# Mutating a minibinder against acylphosphatase

The target is a bacterial acylphosphatase: MLLAPGTGETVGSPRTTAGGRGLSVVRRRVLVEGDVQGVFFRDECRKQAERAGVAGSARNRSDGRVEVVLEGDEGPVERLVEWCRQGSSRSEVTGVEVTEEEPEGLSGFDAR

The starting design is a 67-residue minibinder: QHLRKVVYYRILNANGRVVVYGSLRRDKTEDEVYAYAVRQLAELKAAGILDADKTYSFEVEERWEPQ

The site centers on the target strand from E92 to E100, which pairs backbone to backbone with the binder's second strand. Target residues E33 and R65 lie on nearby strands, and R85 reaches in from a helix.

Every structure and outcome here is computed, not measured. Mutations are always in the binder, and each mutant is compared with the baseline, the best design so far.

## 1. Q40F

Q: In the binder's helix, Q40 rests against target E97 and hydrogen bonds to it. Which way does predicted binding move with Q40F?

A: Downward. The mutant has no reliable pose, but phenylalanine cannot form that hydrogen bond, which may be the cost.

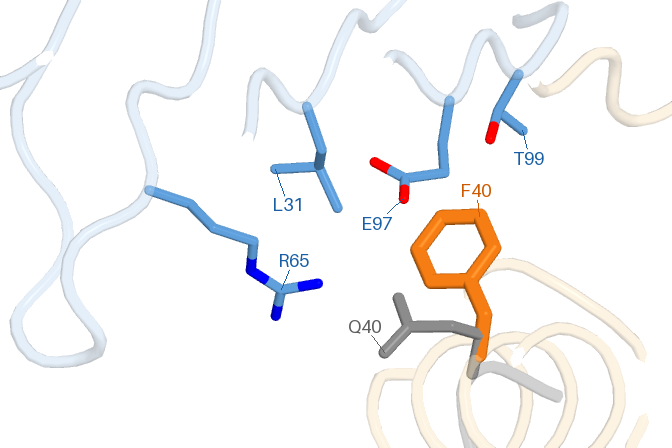
Q40F near target L31, R65, E97 and T99, with the old side chain gray, the new one orange and target residues blue. Only one of the repeated predictions is pictured each time, with dashes for its possible hydrogen bonds; the text counts only contacts that most of the models share.

## 2. V20E

Q: V20, on the binder's second strand, sits against target E97 and T99. How would V20E change the interaction?

A: It is predicted to weaken it. No clear binding arrangement emerges, though repulsion between the new glutamate and E97 is plausible.

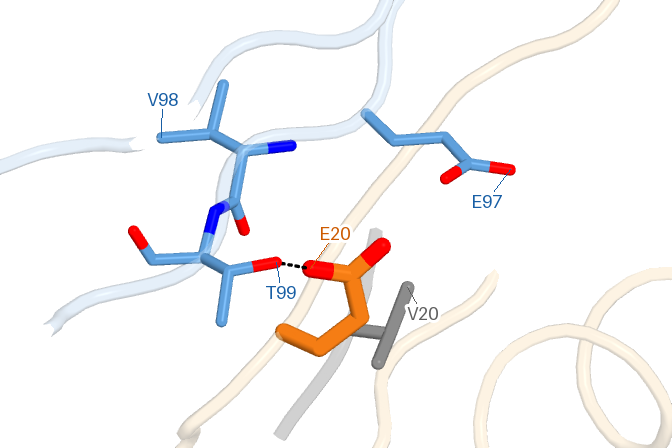
V20E near target E97, V98 and T99.

## 3. E65Q

Q: E65, on the binder's third strand, has no consistent target contact. Does E65Q bind less or more avidly than the baseline?

A: Less avidly, by prediction, and its placement is uncertain. Removing a negative charge might reduce attraction to nearby target R85.

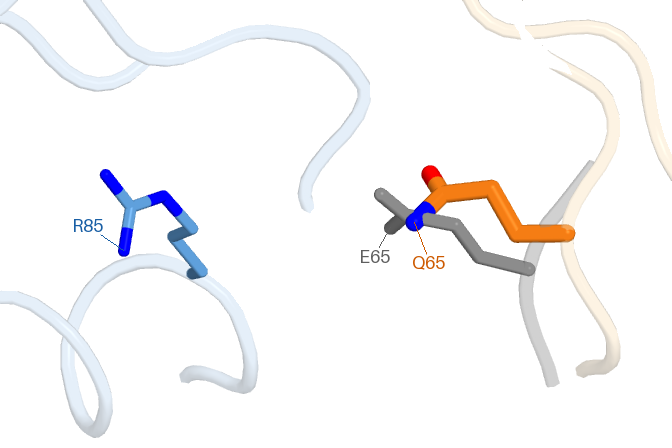
E65Q near target R85.

## 4. Y21K

Q: Binder Y21, on the second strand, contacts target L2, L3 and V98, and pairs with V98's backbone. Is Y21K predicted to strengthen or weaken binding?

A: Neither; it stays about the same, and the baseline keeps tyrosine. Without a trustworthy pose, this tolerance goes unexplained.

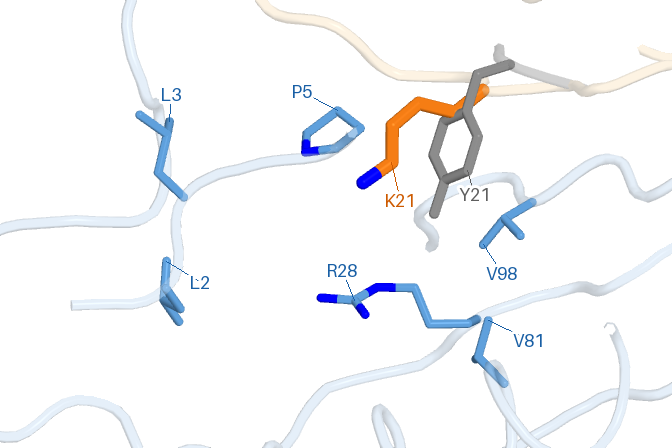
Y21K near target L2, L3, P5, R28, V81 and V98.

## 5. R10K/E65T

Q: Neither R10, on the binder's first strand, nor E65 touches the target consistently. Would the design bind better or worse after R10K/E65T?

A: Worse, the prediction suggests, with no settled pose. Like E65Q, this removes the charge at 65, but either mutation could be responsible.

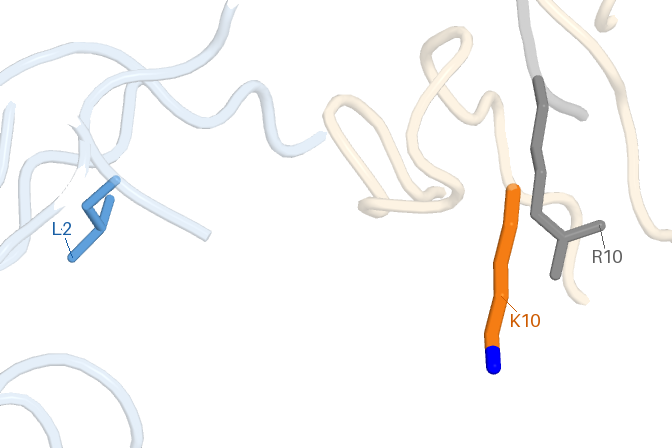
R10K near target L2.

## 6. L24P

Q: L24, on the binder's second strand, only grazes target E33, T94 and G95. If we make L24P, do we lose affinity?

A: Yes, predicted affinity falls. The pose is unresolved, but proline lacks a backbone NH and probably distorts the pairing strand.

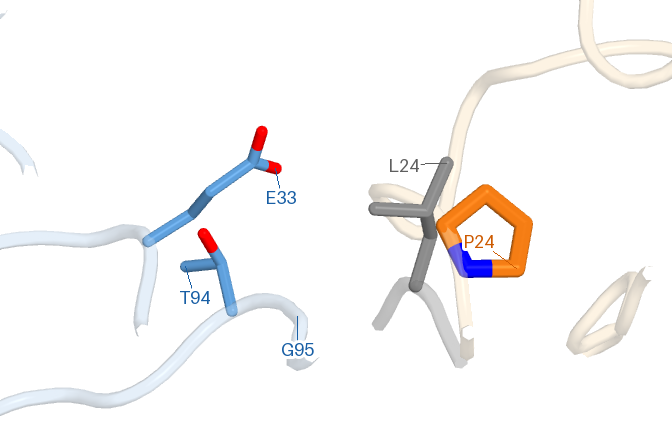
L24P near target E33, T94 and G95.

## 7. V19L/R25S

Q: Binder V19, on the second strand, brushes target V98, T99 and E100. R25, in the following loop, hydrogen bonds to the backbones of target V93 and T94 and leans on T94. Where does predicted binding go with V19L/R25S?

A: Down, with no dependable pose. Serine may be too short to replace arginine, although V19L could also contribute.

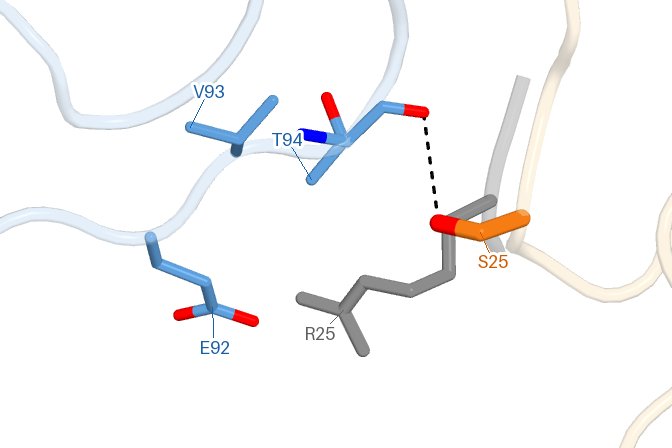
R25S near target E92, V93 and T94.

## 8. G22F/Y36K

Q: Binder G22, on the second strand, lightly touches target V96 and E97, while helix residue Y36 hydrogen bonds to target E33. What would G22F/Y36K do to the interaction?

A: It is expected to weaken it. The geometry is uncertain; crowding at 22 and losing the tyrosine are both possible causes.

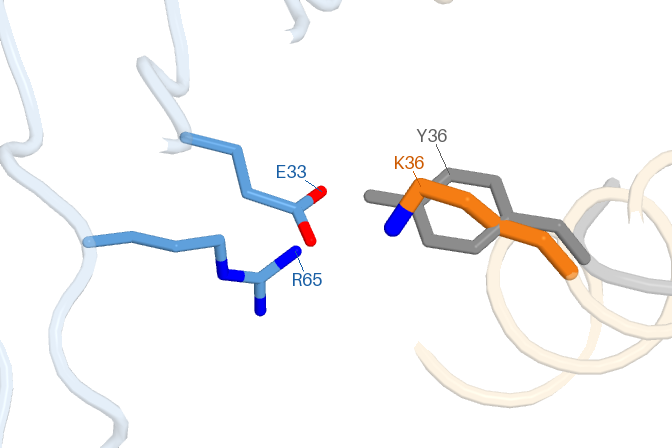
Y36K near target E33 and R65, with the mutant laid onto the earlier design's pose.

## 9. R25P/R26F

Q: In the binder's loop, R25 holds target V93 and T94, and R26 forms a salt bridge with target E92 and contacts T94. Is R25P/R26F a less or more avid binder?

A: Less avid, as modelled, and it cannot be placed reliably. Proline may disrupt the backbone pairing with T94, but its effect is not isolated.

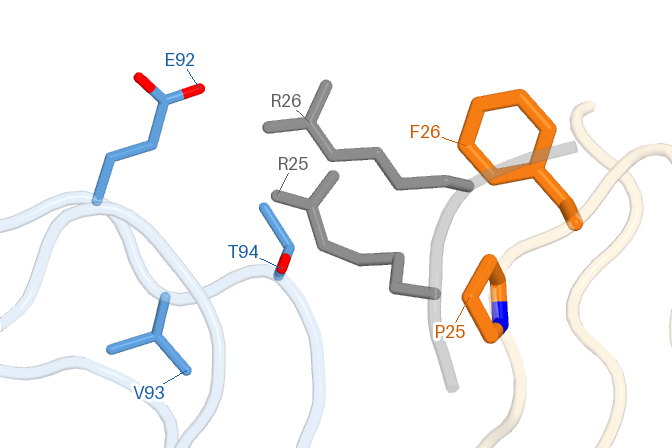
R25P/R26F near target E92, V93 and T94.

## 10. R26A

Q: R26A alone removes the loop side chain that reaches target E92 and T94. Is it predicted to strengthen or weaken binding?

A: Neither, so R26 stays. Alanine makes no lasting contact, suggesting that the salt bridge adds little here.

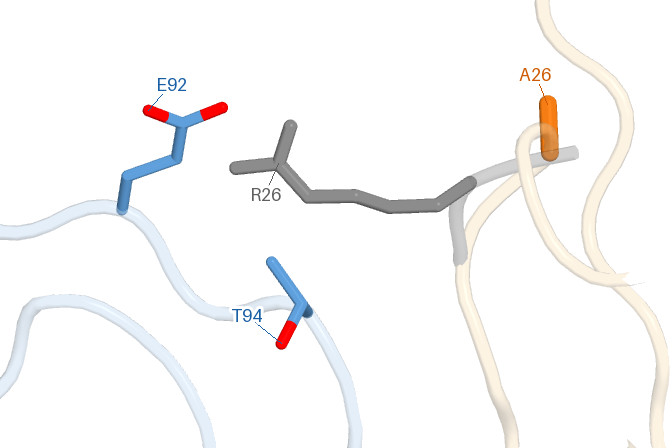
R26A near target E92 and T94.

## 11. G22I

Q: Binder G22 lies just within reach of target V96 and E97. Would binding be better or worse after G22I?

A: Worse, according to the prediction, with no well-defined pose. Both mutants with a bulky residue here fall behind, so space may be tight.

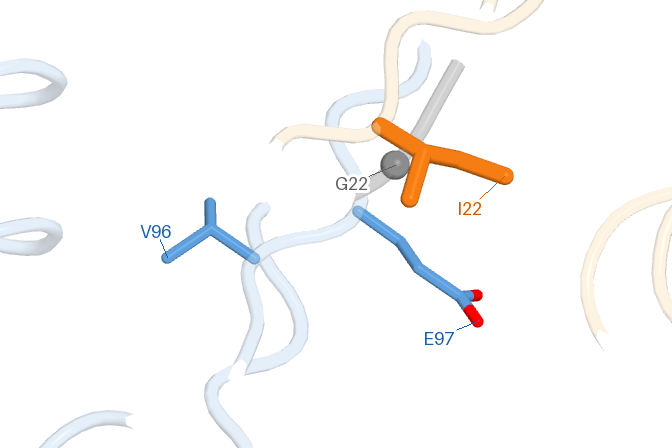
G22I near target V96 and E97.

## 12. R25Y

Q: Binder R25 lies against target T94 and bonds to the backbones of V93 and T94. Does R25Y cost us affinity?

A: No, predicted affinity rises greatly, and this becomes the baseline. Tyrosine gives up the hydrogen bond to V93, keeps the backbone pairing with T94 and nestles against both residues. Its broad ring probably covers this patch better than a flexible arginine.

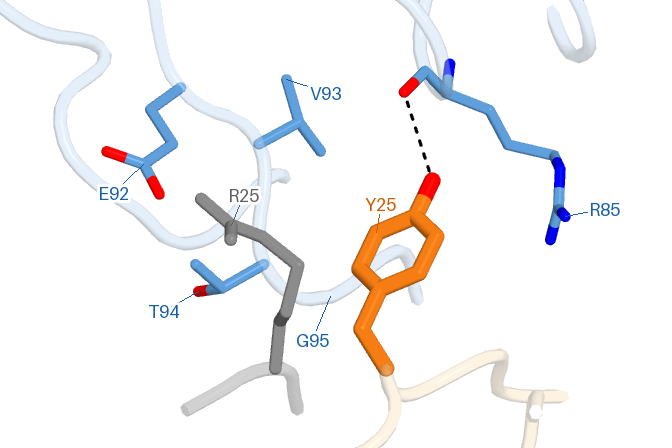
R25Y near target R85, E92, V93, T94 and G95.

## 13. S23L/Q40R

Q: Binder S23, on the second strand, hydrogen bonds to target R85 and pairs with V96's backbone. Helix residue Q40 bonds to target E97. Which direction does predicted binding take with S23L/Q40R?

A: Upward, and both mutations join the baseline. L23 keeps the backbone pairing and presses against R85 and V96, while R40 forms a salt bridge with E97. Binder Y9 settles against E97, and binder E43 loses its salt bridge to target R65. Added nonpolar contact and charge pairing may both help; their shares are unknown.

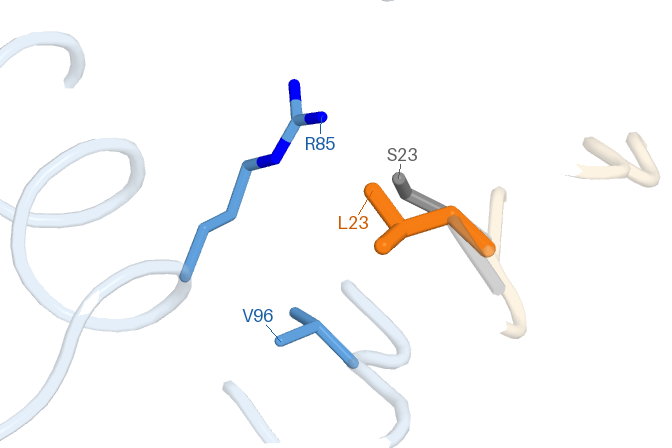
S23L near target R85 and V96.

## 14. N15A

Q: Binder N15 sits in a loop with no regular target contact. How would N15A affect the interaction?

A: It likely wouldn't, by prediction, and it is not kept. Alanine also stays clear of the target, which probably explains why.

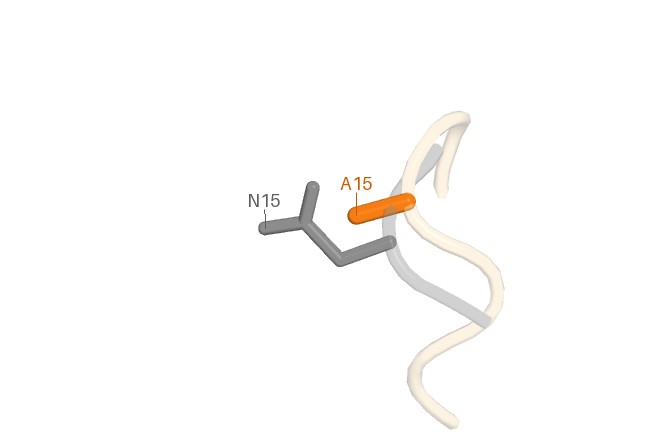
N15A, with no target residue close enough to draw.

## 15. R10E

Q: On the binder's first strand, R10 now skims target A4 and P5. Does R10E bind less or more avidly than the baseline?

A: Less avidly, as computed. Glutamate finds no stable contact, and the binder shifts, bringing its R40 near target R65. That meeting of positive charges may contribute.

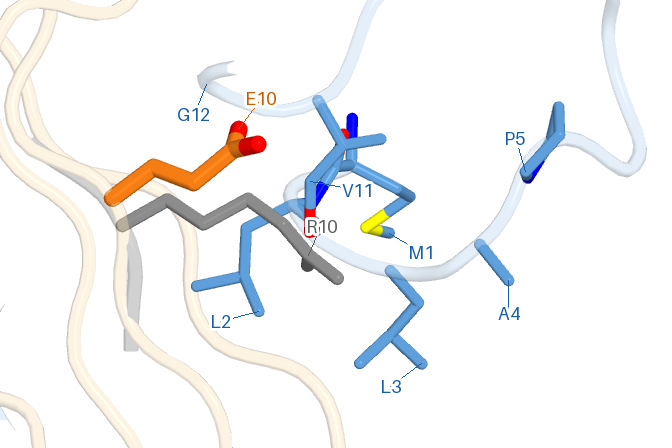
R10E near target M1, L2, L3, A4, P5, V11 and G12.

## 16. R17L

Q: Binder loop residue R17 forms a salt bridge with target E100. Is R17L predicted to tighten or loosen binding?

A: Neither, and R17 remains. Leucine makes no persistent contact, so this bridge also seems dispensable.

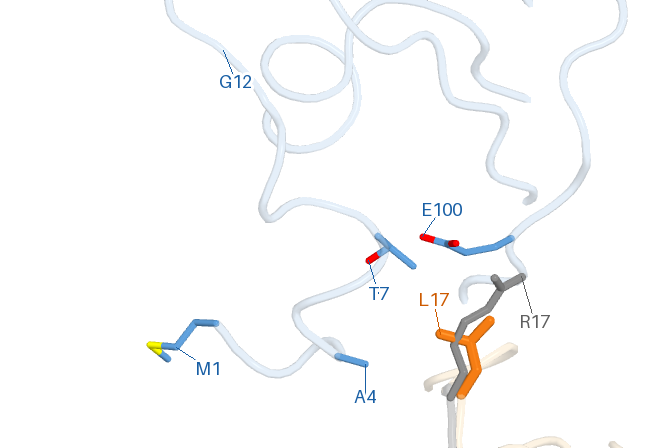
R17L near target M1, A4, T7, G12 and E100.

## 17. L24F

Q: Binder L24 makes only glancing strand contacts with target E33, T94 and G95. Would the design bind better or worse after L24F?

A: Better, by prediction, and it becomes the baseline. Phenylalanine touches the same residues just as lightly. Binder R26 regains its bridge to target E92, while binder Y9 eases away from target E97 and binder Y36 loses its bond to target E33. These contacts do not clearly explain the gain.

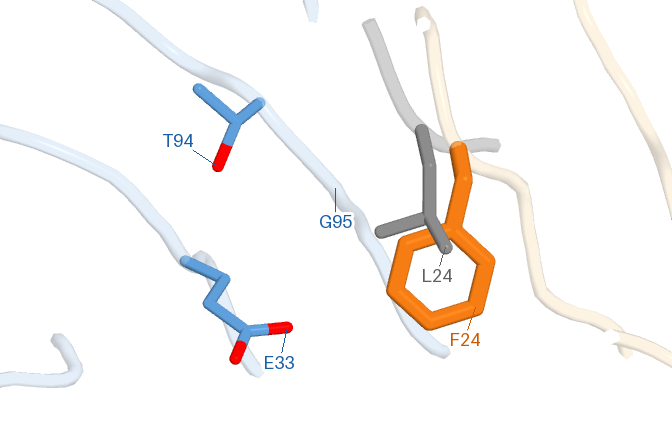
L24F near target E33, T94 and G95.

## 18. Y36Q

Q: In the binder's helix, Y36 now hydrogen bonds to target R65. If we make Y36Q, does affinity drop?

A: No, predicted affinity holds about level, and the baseline is unchanged. Q36 bonds to target E33 and E97. Among other shifts, binder R40 loses its bridge to E97 and binder Y8 its hydrogen bond to target R85, so gains and losses may cancel.

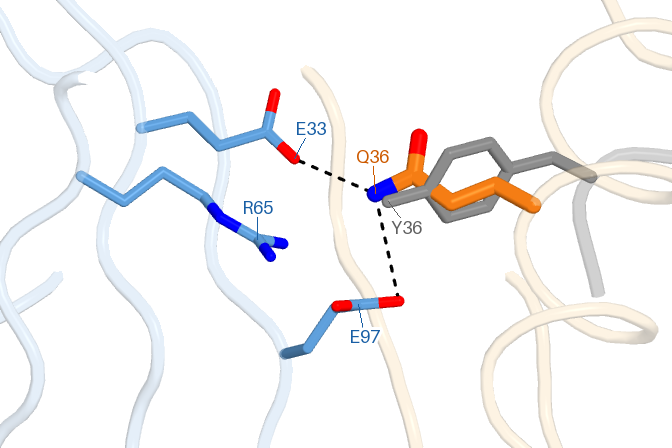
Y36Q near target E33, R65 and E97.

## 19. L23R

Q: Binder L23 fits against target R85 and V96 and pairs with V96's backbone. Which way does predicted binding move with L23R?

A: Sharply downward. The backbone pairing survives, but arginine puts a positive charge against R85, which loses its hydrogen bonds to binder Y8 and Y25 and its salt bridge to binder E65. Repulsion probably unsettles the whole cluster.

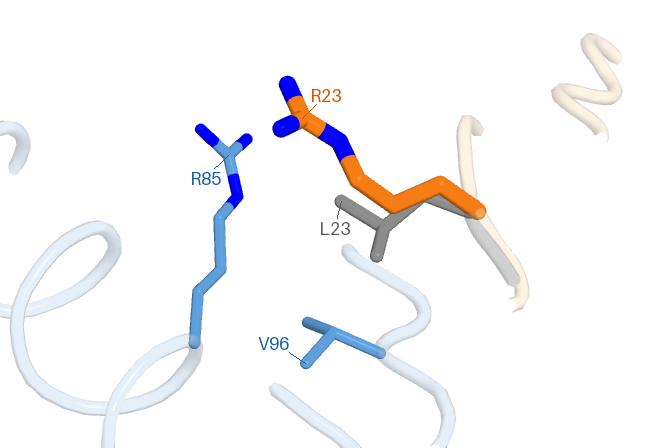
L23R near target R85 and V96.

## What this target wants

The best design carries S23L/L24F/R25Y/Q40R and is predicted to bind far better than the start: QHLRKVVYYRILNANGRVVVYGLFYRDKTEDEVYAYAVRRLAELKAAGILDADKTYSFEVEERWEPQ

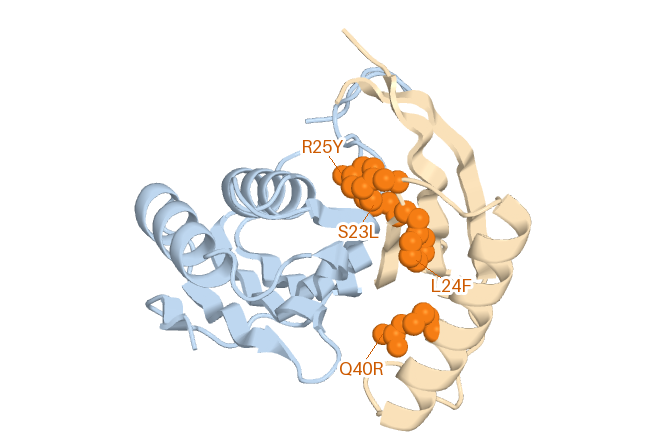
The final complex, with the target pale blue, the binder pale orange and the mutated side chains as orange spheres.

The predictions favor an intact binder strand, with V19, Y21, L23 and loop residue Y25 pairing with the backbones of target E100, V98, V96 and T94. Tyrosine at 25 gives the clearest single gain, and phenylalanine at 24 helps for less obvious reasons. Leucine at 23 and arginine at 40 are favored together.

Two target charges organize the remaining core. R85 is met by binder Y8, L23, Y25 and E65, a mix of tyrosine hydroxyls, nonpolar surface and an acid. E97 is met by binder Y9, V20 and R40, a hydrogen bond donor, a small nonpolar side chain and a positive charge. The outer salt bridges from binder R17 and R26 each appear optional.

The predictions argue against like charges beside those target residues, as with arginine at binder position 23 or glutamate at 20. They also disfavor proline in the pairing segment, bulk at 22, phenylalanine at 40, glutamate at 10 and losing the acid at 65.